The binder, a 64-residue helical minibinder, covered a surface of a Deferribacter ABC transporter ATP-binding protein in which helices, strands and loops together present aromatic and aliphatic side chains, interspersed with charged ones. All structures and changes in binding described here were computed from modelled interfaces, and none was measured.

Target sequence: MITPLSLFIDSITFHYNKIKVFDKFSKFISFNNLLLIKGDIGSGKTTLLKLIYGYLKPKSGNIRLVLNDKEIGFDEKFFIHSNAVFNFVTGVIEDDLKLLGIDCSLFSPDIRKKYVYELSGGELKKLIIEISLSLNVKIILMDEPFDMLDDYEVNNLKKLIISSMSNRNKYFIIATHEDILDDISDQIIYL

Starting binder sequence: NEDLEEELFSAHNVLMQIKDYEKFMEEKDKSRERLMREVDDEEDKEEVEEMFRLIKERYERKRQ

A model of the two together, with the target as the first chain:
């Protein structure tokens, strides 16, 4: 049974110094697998993701994720950066897996022995998604996962996201300006 | 600096999931030293130091 995840955004205001991004913005969304945050570059997608994650705090208002009447904590969410290099600490994939307590045998020797810069952008994005599925988190947030990928890489990454939704009891919140995932999303927030 | 802000965010994100905190802090100390050598402006140096101080504080809280 899939329990819906609820996102409560209640009159949030947020700004970076002098640049106001949200002004009394409200939204209530409930979804089973995939929520998309859509909008053009500069519309506030990344900022909204970081507010949902809880790294950024609104100046006023409230934002929270609720599952089974319980607010989701920091340790139950994982953020995948647009530049996935930022998701790695040492840069040696095997060492990063060990830092996370992930069984390295889950990953092929051809990949886990490499340095992050030896992978294409698409390979690295696929890898960090696979790593996130091995973490004990409920919510995976992705910022512009298709940026800088060619059509072949985009197609492969979409297939991975679809299979991950079906098989792993995870909720996905993905910010994108692309239409690639629209056909499989439960709900969309348009910024 | 946008890269420094993303580095701090990255550290917060990963710290919630890591199991080897000592290795994590060793790598972050190396990053701090590299960045301090690369920046010239005193305001930027203060920003780098503040960001890594926040990472260290989060690490110490997580250990407890």
């Amino acid at each position: 049974m899939i329990t819906p995840l609820s996102l409560f955004i209640d009159s949030i205001t947020f700004h970076y110094n002098k640049i106001k991004v949200f002004d009394k913005f409200s939204k209530f969304i409930s979804f089973n697998n995939l929520l998309l945050i859509k909008g053009d570059i500069g519309s506030g997608k990344t900022t909204l993701l970081k507010l949902i994650y809880g790294y950024l705090k609104p100046k006023s208002g409230n934002i929270r994720l609720v599952l089974n009447d319980k607010e989701i904590g920091f340790d139950e969410k994982f953020f995948i950066h647009s530049n996935a290099v930022f998701n790695f600490v040492t840069g040696v994939i095997e060492d990063d897996l060990k830092l996370l307590g992930i069984d390295c045998s889950l990953f092929s020797p051809d990949i886990r022995k490499k340095y992050v810069y030896e992978l294409s952008g698409g390979e690295l994005k696929k890898l960090i998604i696979e790593i996130s599925l091995s973490l004990n988190v409920k919510i995976i947030l992705m910022d512009e996962p298709f940026d800088m990928l060619d059509d072949y890489e985009v197609n492969n990454l979409k297939k991975l996201i679809i299979s991950s939704m079906s098989n792993r009891n995870k909720y996905f919140i993905i910010a994108t300006h692309e239409d690639i995932l629209d056909d499989i999303s439960d709900q969309i927030i348009y910024l | 600096n946008e890269d420094l802000e993303e580095e701090l965010f990255s550290a917060h994100n990963v710290l919630m999931q890591i199991k080897d905190y000592e290795k994590f802090m060793e790598e972050k100390d190396k990053s701090r030293e590299r960045l301090m050598r690369e920046v010239d402006d005193e305001e930027d140096k203060e920003e780098v130091e503040e960001m890594f101080r926040l990472i260290k504080e989060r690490y110490e809280r997580k250990r407890q």

In the starting model, the binder's first helix ran from target K50 and H81 across Y53, Y55, F78 and F79. The following loop and second helix lay against target V89, L99 and L100. Each round altered the current lead, initially this starting design, and was compared with it.

## Round 1

Two binder substitutions were combined: Q to R at position 17 and D to W at position 20. Q17 had hydrogen bonded to the backbone of target D75 and rested against F78 and L135, while D20 had touched target L99 and shared a backbone hydrogen bond with it. The pair was predicted to destabilize the complex severely. No reliable binding mode emerged, and the effects of the two larger side chains could not be separated.

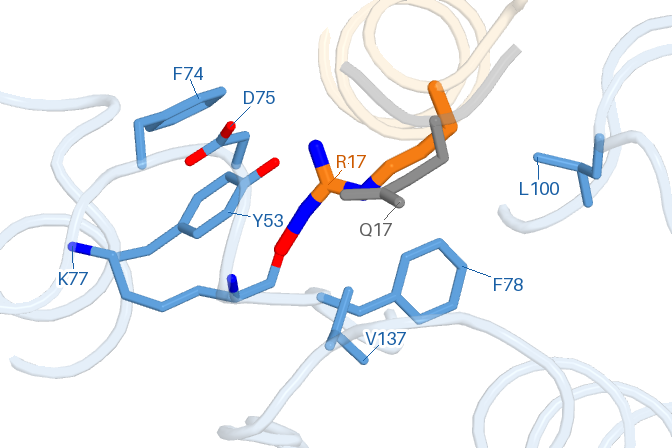
Q to R at position 17 near target D75, K77 and F78, with the old side chain gray, the new one orange and target residues blue, as in all close-ups. The close-ups each come from a single predicted structure, whose polar contacts are dashed; the text follows the consensus of the predictions, so the two can differ.

## Round 2

The substitution was F to L at position 9, where the binder's ring had sat among target K50, Y53, Y55, F79 and H81. It was expected to reduce affinity sharply, and the model could not place the variant with confidence. Leucine kept the hydrophobic character but was smaller, and may have supported too little packing in this version of the binder.

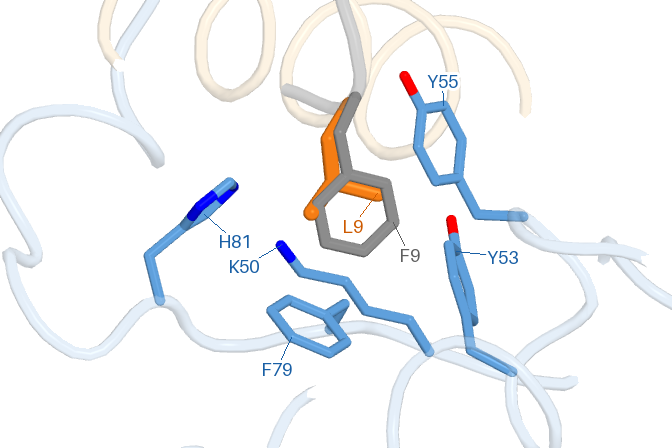
F to L at position 9, with target K50, Y53, Y55, F79 and H81.

## Round 3

In the binder's loop, I to L at position 18 replaced a residue that had only grazed target L99 and L100. The change was expected to reduce affinity, and it left the binding mode uncertain. Such marginal contacts did not explain the result, although altered branching might have affected the loop's shape.

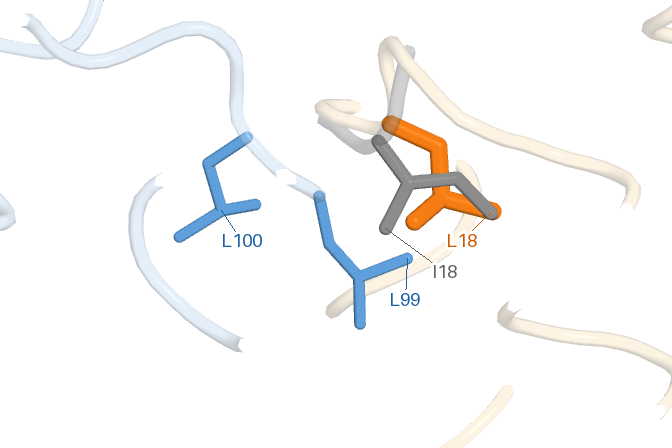
I to L at position 18, beside target L99 and L100.

## Round 4

This round tested F to I at position 9, again replacing the ring that lay between target Y53, Y55 and their neighbours. A large destabilization was predicted, with no dependable pose. Isoleucine branches close to the backbone, which may have suited both the helix and the aromatic pocket poorly.

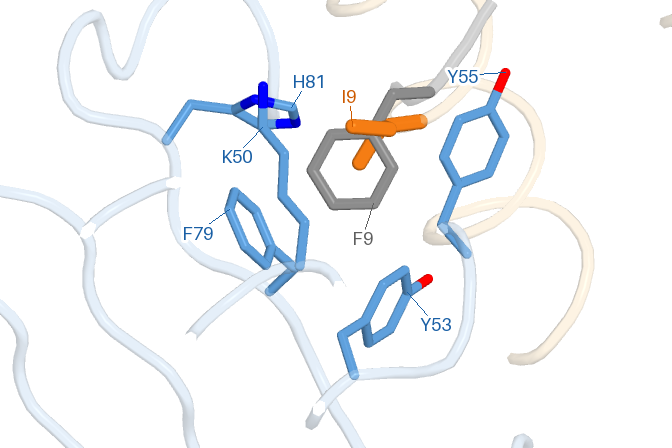
F to I at position 9, among target K50, Y53, Y55, F79 and H81.

## Round 5

L to D at position 8 was paired with D to T at position 20. Binder L8 had brushed target Y55, and D20 had met target L99 through both packing and a backbone hydrogen bond. Together they were expected to reduce affinity greatly, and no trustworthy arrangement was found. A charge next to Y55 or a disturbed loop could each have been responsible.

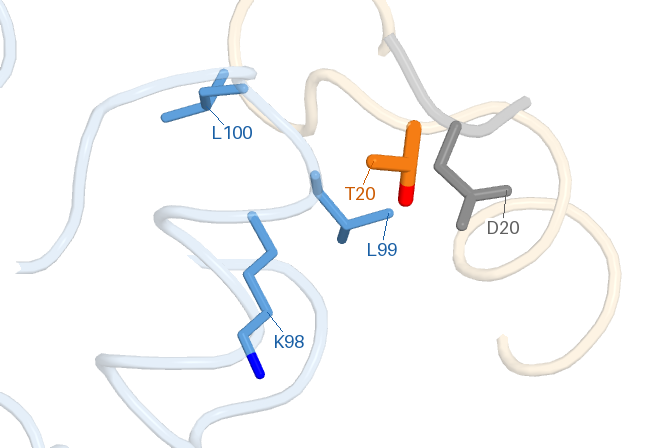
D to T at position 20, laid onto the earlier design's pose, with target K98, L99 and L100.

## Round 6

The substitution S to I at position 10 replaced a small binder residue that had lain against target F86 and hydrogen bonded to its backbone. This was predicted to destabilize the complex. The pose was unresolved, but isoleucine has no hydroxyl and is bulkier, so it plausibly prevented that close polar approach.

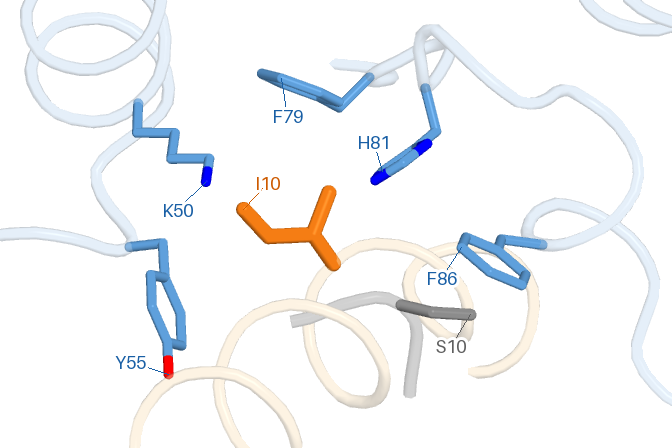
S to I at position 10, with target F79, H81 and F86.

## Round 7

The first helix received V to Y at position 14 and M to V at position 16. Binder V14 had touched target V89, and M16 had reached target F74 and D75. The combination was expected to reduce affinity substantially and could not be positioned reliably. Tyrosine may have been too large, or valine too short, and the round did not distinguish between these possibilities.

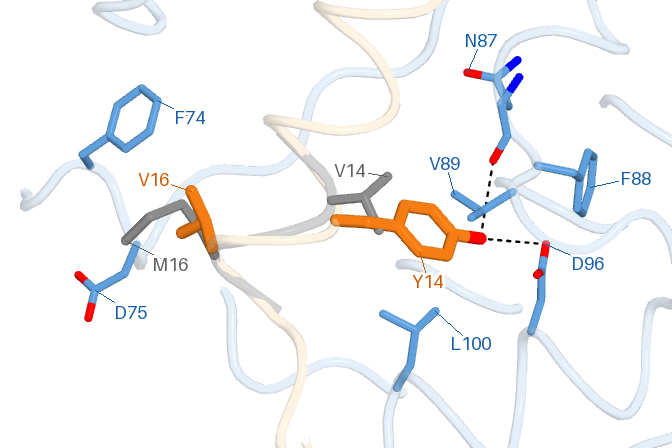
V to Y at position 14 and M to V at position 16, with target F74, D75, N87, F88 and V89.

## Round 8

In the binder's second helix, E to Q at position 27 neutralized a side chain that had rested on target V89 and T90. The complex was predicted to be strongly destabilized, and its geometry was uncertain. E27 had formed no salt bridge with the target, so its contacts offered no clear explanation.

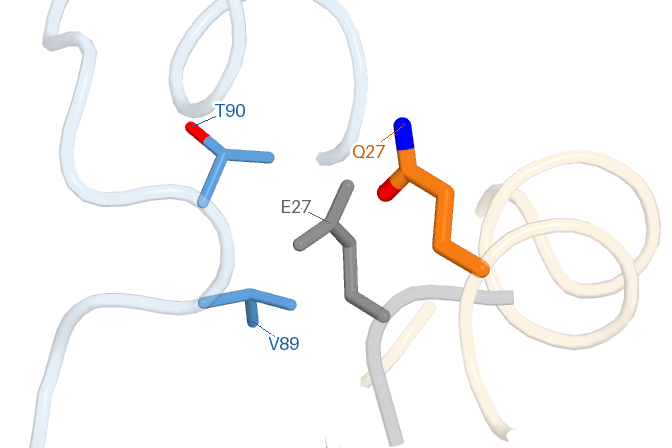
E to Q at position 27, laid onto the earlier design's pose, beside target V89 and T90.

## Round 9

D to W at position 20 was now tested alone, at the binder loop residue whose backbone had paired with target L99. It was expected to reduce affinity markedly, again without a credible pose. This substitution could therefore have accounted for round 1, leaving the effect of arginine at position 17 unknown. Aspartate often stabilizes turns and helix starts, a role tryptophan would probably fill poorly.

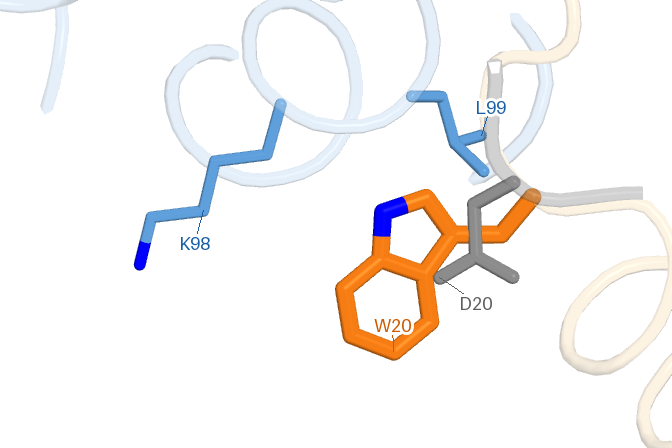
D to W at position 20, laid onto the earlier design's pose, near target K98 and L99.

## Round 10

E to W at position 6 accompanied F to Y at position 24. Binder E6 had formed a salt bridge with target K50, hydrogen bonded to H81 and lain against H81 and F86, while F24 had touched target V89. The pair was predicted to destabilize the complex.

W6 rested on K50 and H81 without either polar bond, and Y24 still touched V89. Binder V14 and I18 gained packing against target N87 and L99, respectively, while F9 lost H81 and D20 lost its packing on L99. The missing polar bonds were a likely cause, though neither substitution was isolated.

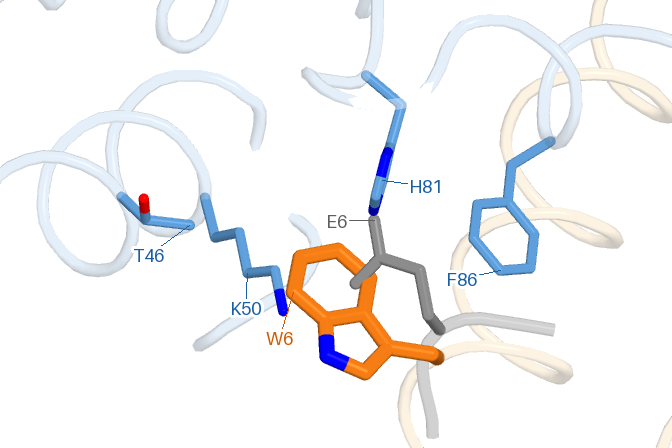
E to W at position 6, with target T46, K50, H81 and F86.

## Round 11

The substitutions were E to T at position 6 and K to M at position 19. Binder E6 had bonded to target K50 and H81, and K19 had lain against target L100 and G101 with a backbone hydrogen bond to L99. A steep reduction in affinity was expected, and no pose could be trusted. Threonine could not have kept the salt bridge, but methionine may also have contributed.

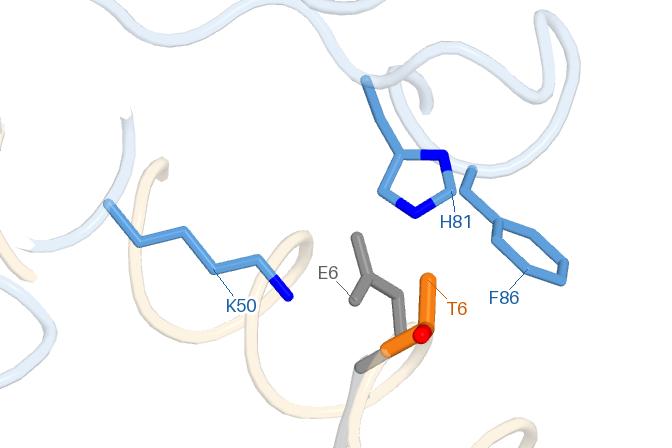
E to T at position 6, near target K50, H81 and F86.

## Round 12

F to Y at position 9 added a hydroxyl to the binder ring surrounded by target K50, Y53, Y55, F79 and H81. It was predicted to destabilize the complex heavily. The binding mode was undetermined, but the pocket may have lacked room or a bonding partner for a polar tip.

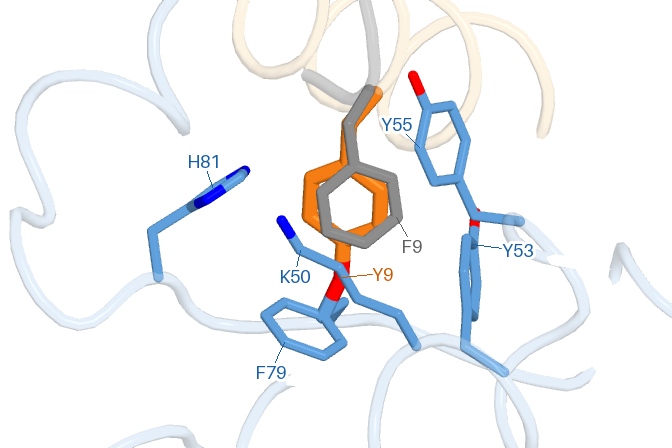
F to Y at position 9, with target K50, Y53, Y55, F79 and H81.

## Round 13

E to Q at position 6 was combined with K to G at position 19, altering the binder's partner for target K50 and its loop contact with target L100 and G101. The variant was expected to reduce affinity by a wide margin and had no well-defined pose. Loss of the negative charge, greater loop flexibility, or both could have been the cause.

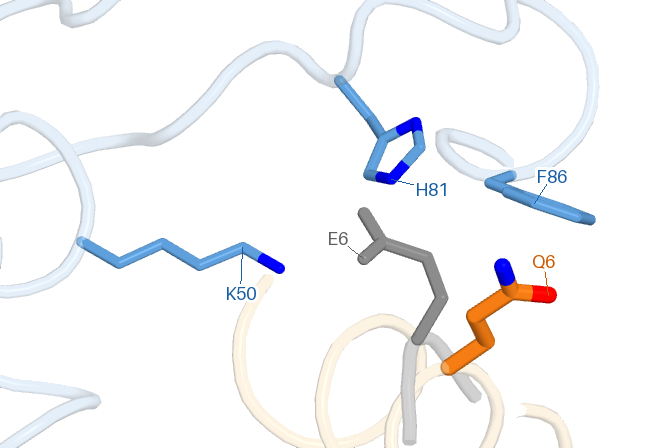
E to Q at position 6, beside target K50, H81 and F86.

## Round 14

V to I at position 14 added one carbon to the binder side chain that had touched target V89. The substitution was expected to enhance affinity, and the variant became the current lead. I14 kept V89 and also reached target N87, while binder H12 gained packing against target Y53. The modest extension probably filled space that valine had left open.

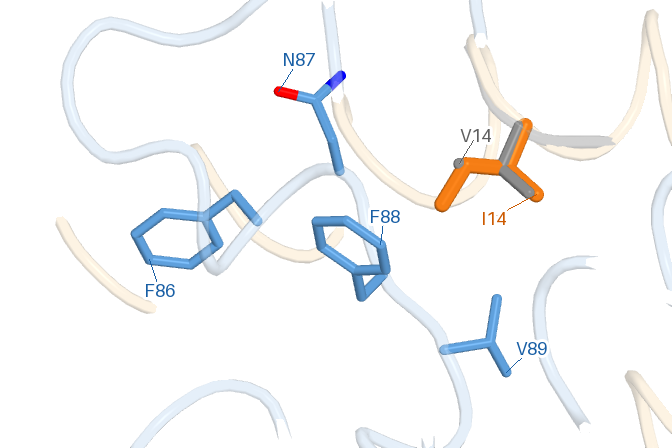
V to I at position 14, with target F86, N87, F88 and V89.

## Round 15

The current lead received K to P at position 19, where lysine had rested on target L100 and G101 and made a backbone hydrogen bond to L99. This was predicted to stabilize the complex and was carried forward with I14.

P19 retained the packing but not the hydrogen bond, consistent with proline's lack of a backbone NH. New hydrogen bonds linked binder F9's backbone to target Y55, H12 to Y53, and Q17 to the backbone of K77. Binder N13 lost its bond to Y53, and E6 its packing on H81 and F86. Proline may have stiffened the loop in a shape that seated the first helix more favorably.

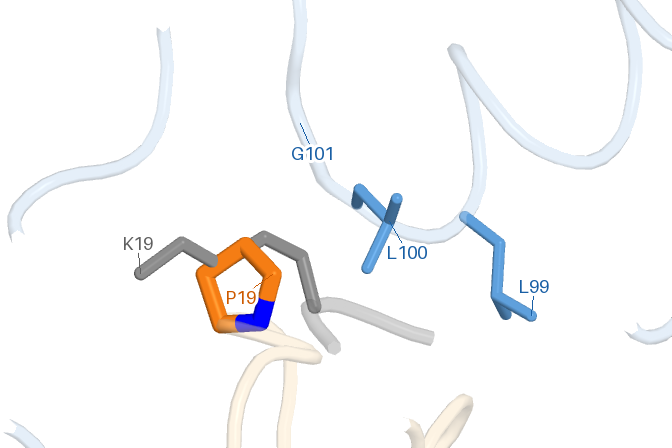
K to P at position 19, against target L99, L100 and G101.

## Round 16

In the binder's third helix, K to A at position 62 shortened a side chain that had touched target D75. It was expected to reduce affinity considerably, so K62 was retained.

A62 still touched D75, and binder N13 regained its hydrogen bond to target Y53. However, binder E5 lost a hydrogen bond to target Y55, I14 lost contact with F88, and P19 with G101. Removing a positive charge near D75 may have mattered, although no salt bridge had been modelled there, and the scattered losses suggested a wider shift.

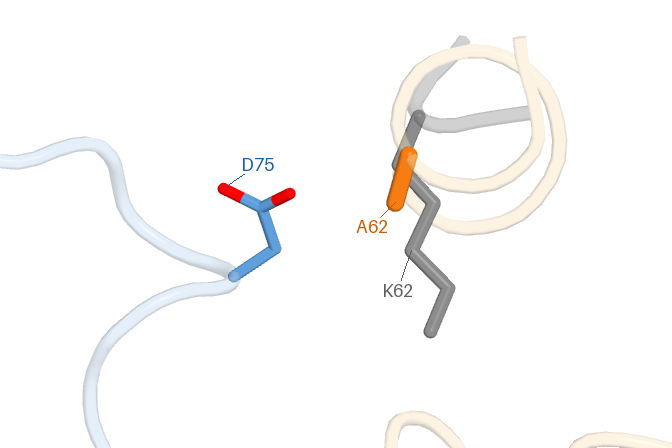
K to A at position 62, beside target D75.

## Round 17

F to L at position 9 was combined with I to L at position 14. In the current lead, F9 had contacted target K50, Y53, Y55 and F79, with a backbone hydrogen bond to Y55, and I14 had touched target N87, F88 and V89. The pair was expected to enhance affinity, and both substitutions were kept.

L9 held the same packing partners and added H81 but lost the hydrogen bond, while L14 additionally reached F78. Binder E5 exchanged its hydrogen bond to target Y55 for bonding and packing with Y16 and a salt bridge to K50. Binder H12 lost contact with Y55, and Q17 its bond to K77. Neither leucine could be credited alone. The contrast with round 2 suggested that L9 depended on its context, here L14 and P19.

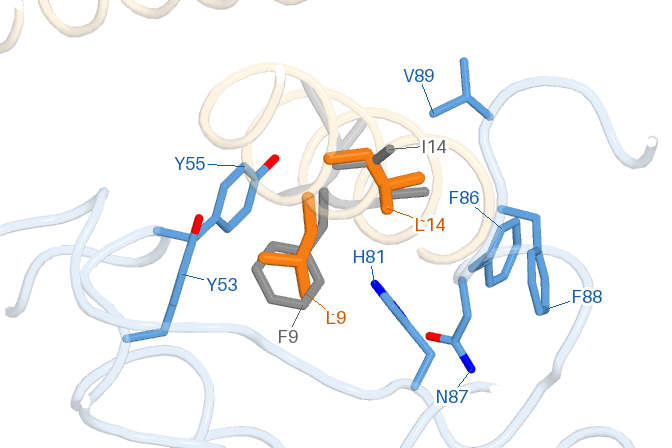
F to L at position 9 and I to L at position 14, with target Y53, Y55, H81, N87, F88 and V89.

## The final design and the target's preferences

The best design came from round 17 and differed from the start by L9, L14 and P19. It had a confidently modelled interface and was expected to enhance affinity greatly over the starting binder.

Final binder sequence: NEDLEEELLSAHNLLMQIPDYEKFMEEKDKSRERLMREVDDEEDKEEVEEMFRLIKERYERKRQ

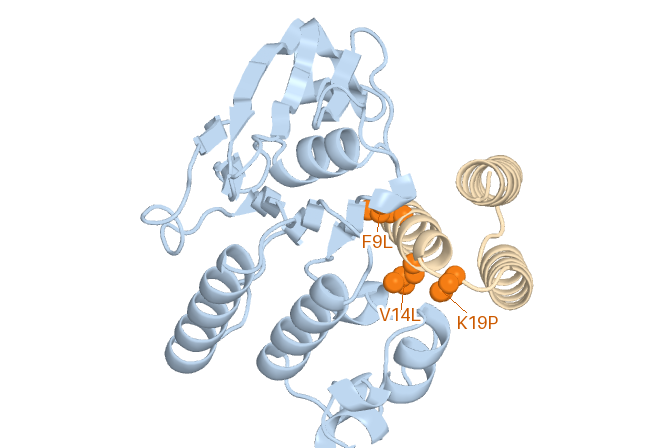
The final complex, with the target pale blue, the binder pale orange and side chains that differ from the start as orange spheres.

The predictions favored a first helix anchored by hydrophobic side chains of well-matched size. Binder position 9 needed a nonpolar group among target Y53, Y55 and F79: phenylalanine in the starting context, or leucine alongside L14 and P19. Position 14 suited isoleucine or, with L9, leucine against target N87, F88 and V89. Proline was favored at position 19, beside target L100 and G101.

Around these anchors, the best model had acidic binder residues at positions 5 and 6 facing target K50, and S10, N13 and Q17 bonding to the target backbone at F86, F79 and D75. The predictions also favored keeping binder I18, D20, E27 and K62, although their contacts only partly explained why. They argued against isoleucine or tyrosine at position 9, isoleucine at position 10 and tryptophan at position 20. Replacing E6 or placing tyrosine at position 14 also appeared unfavorable, but these changes were only tested in combination with others.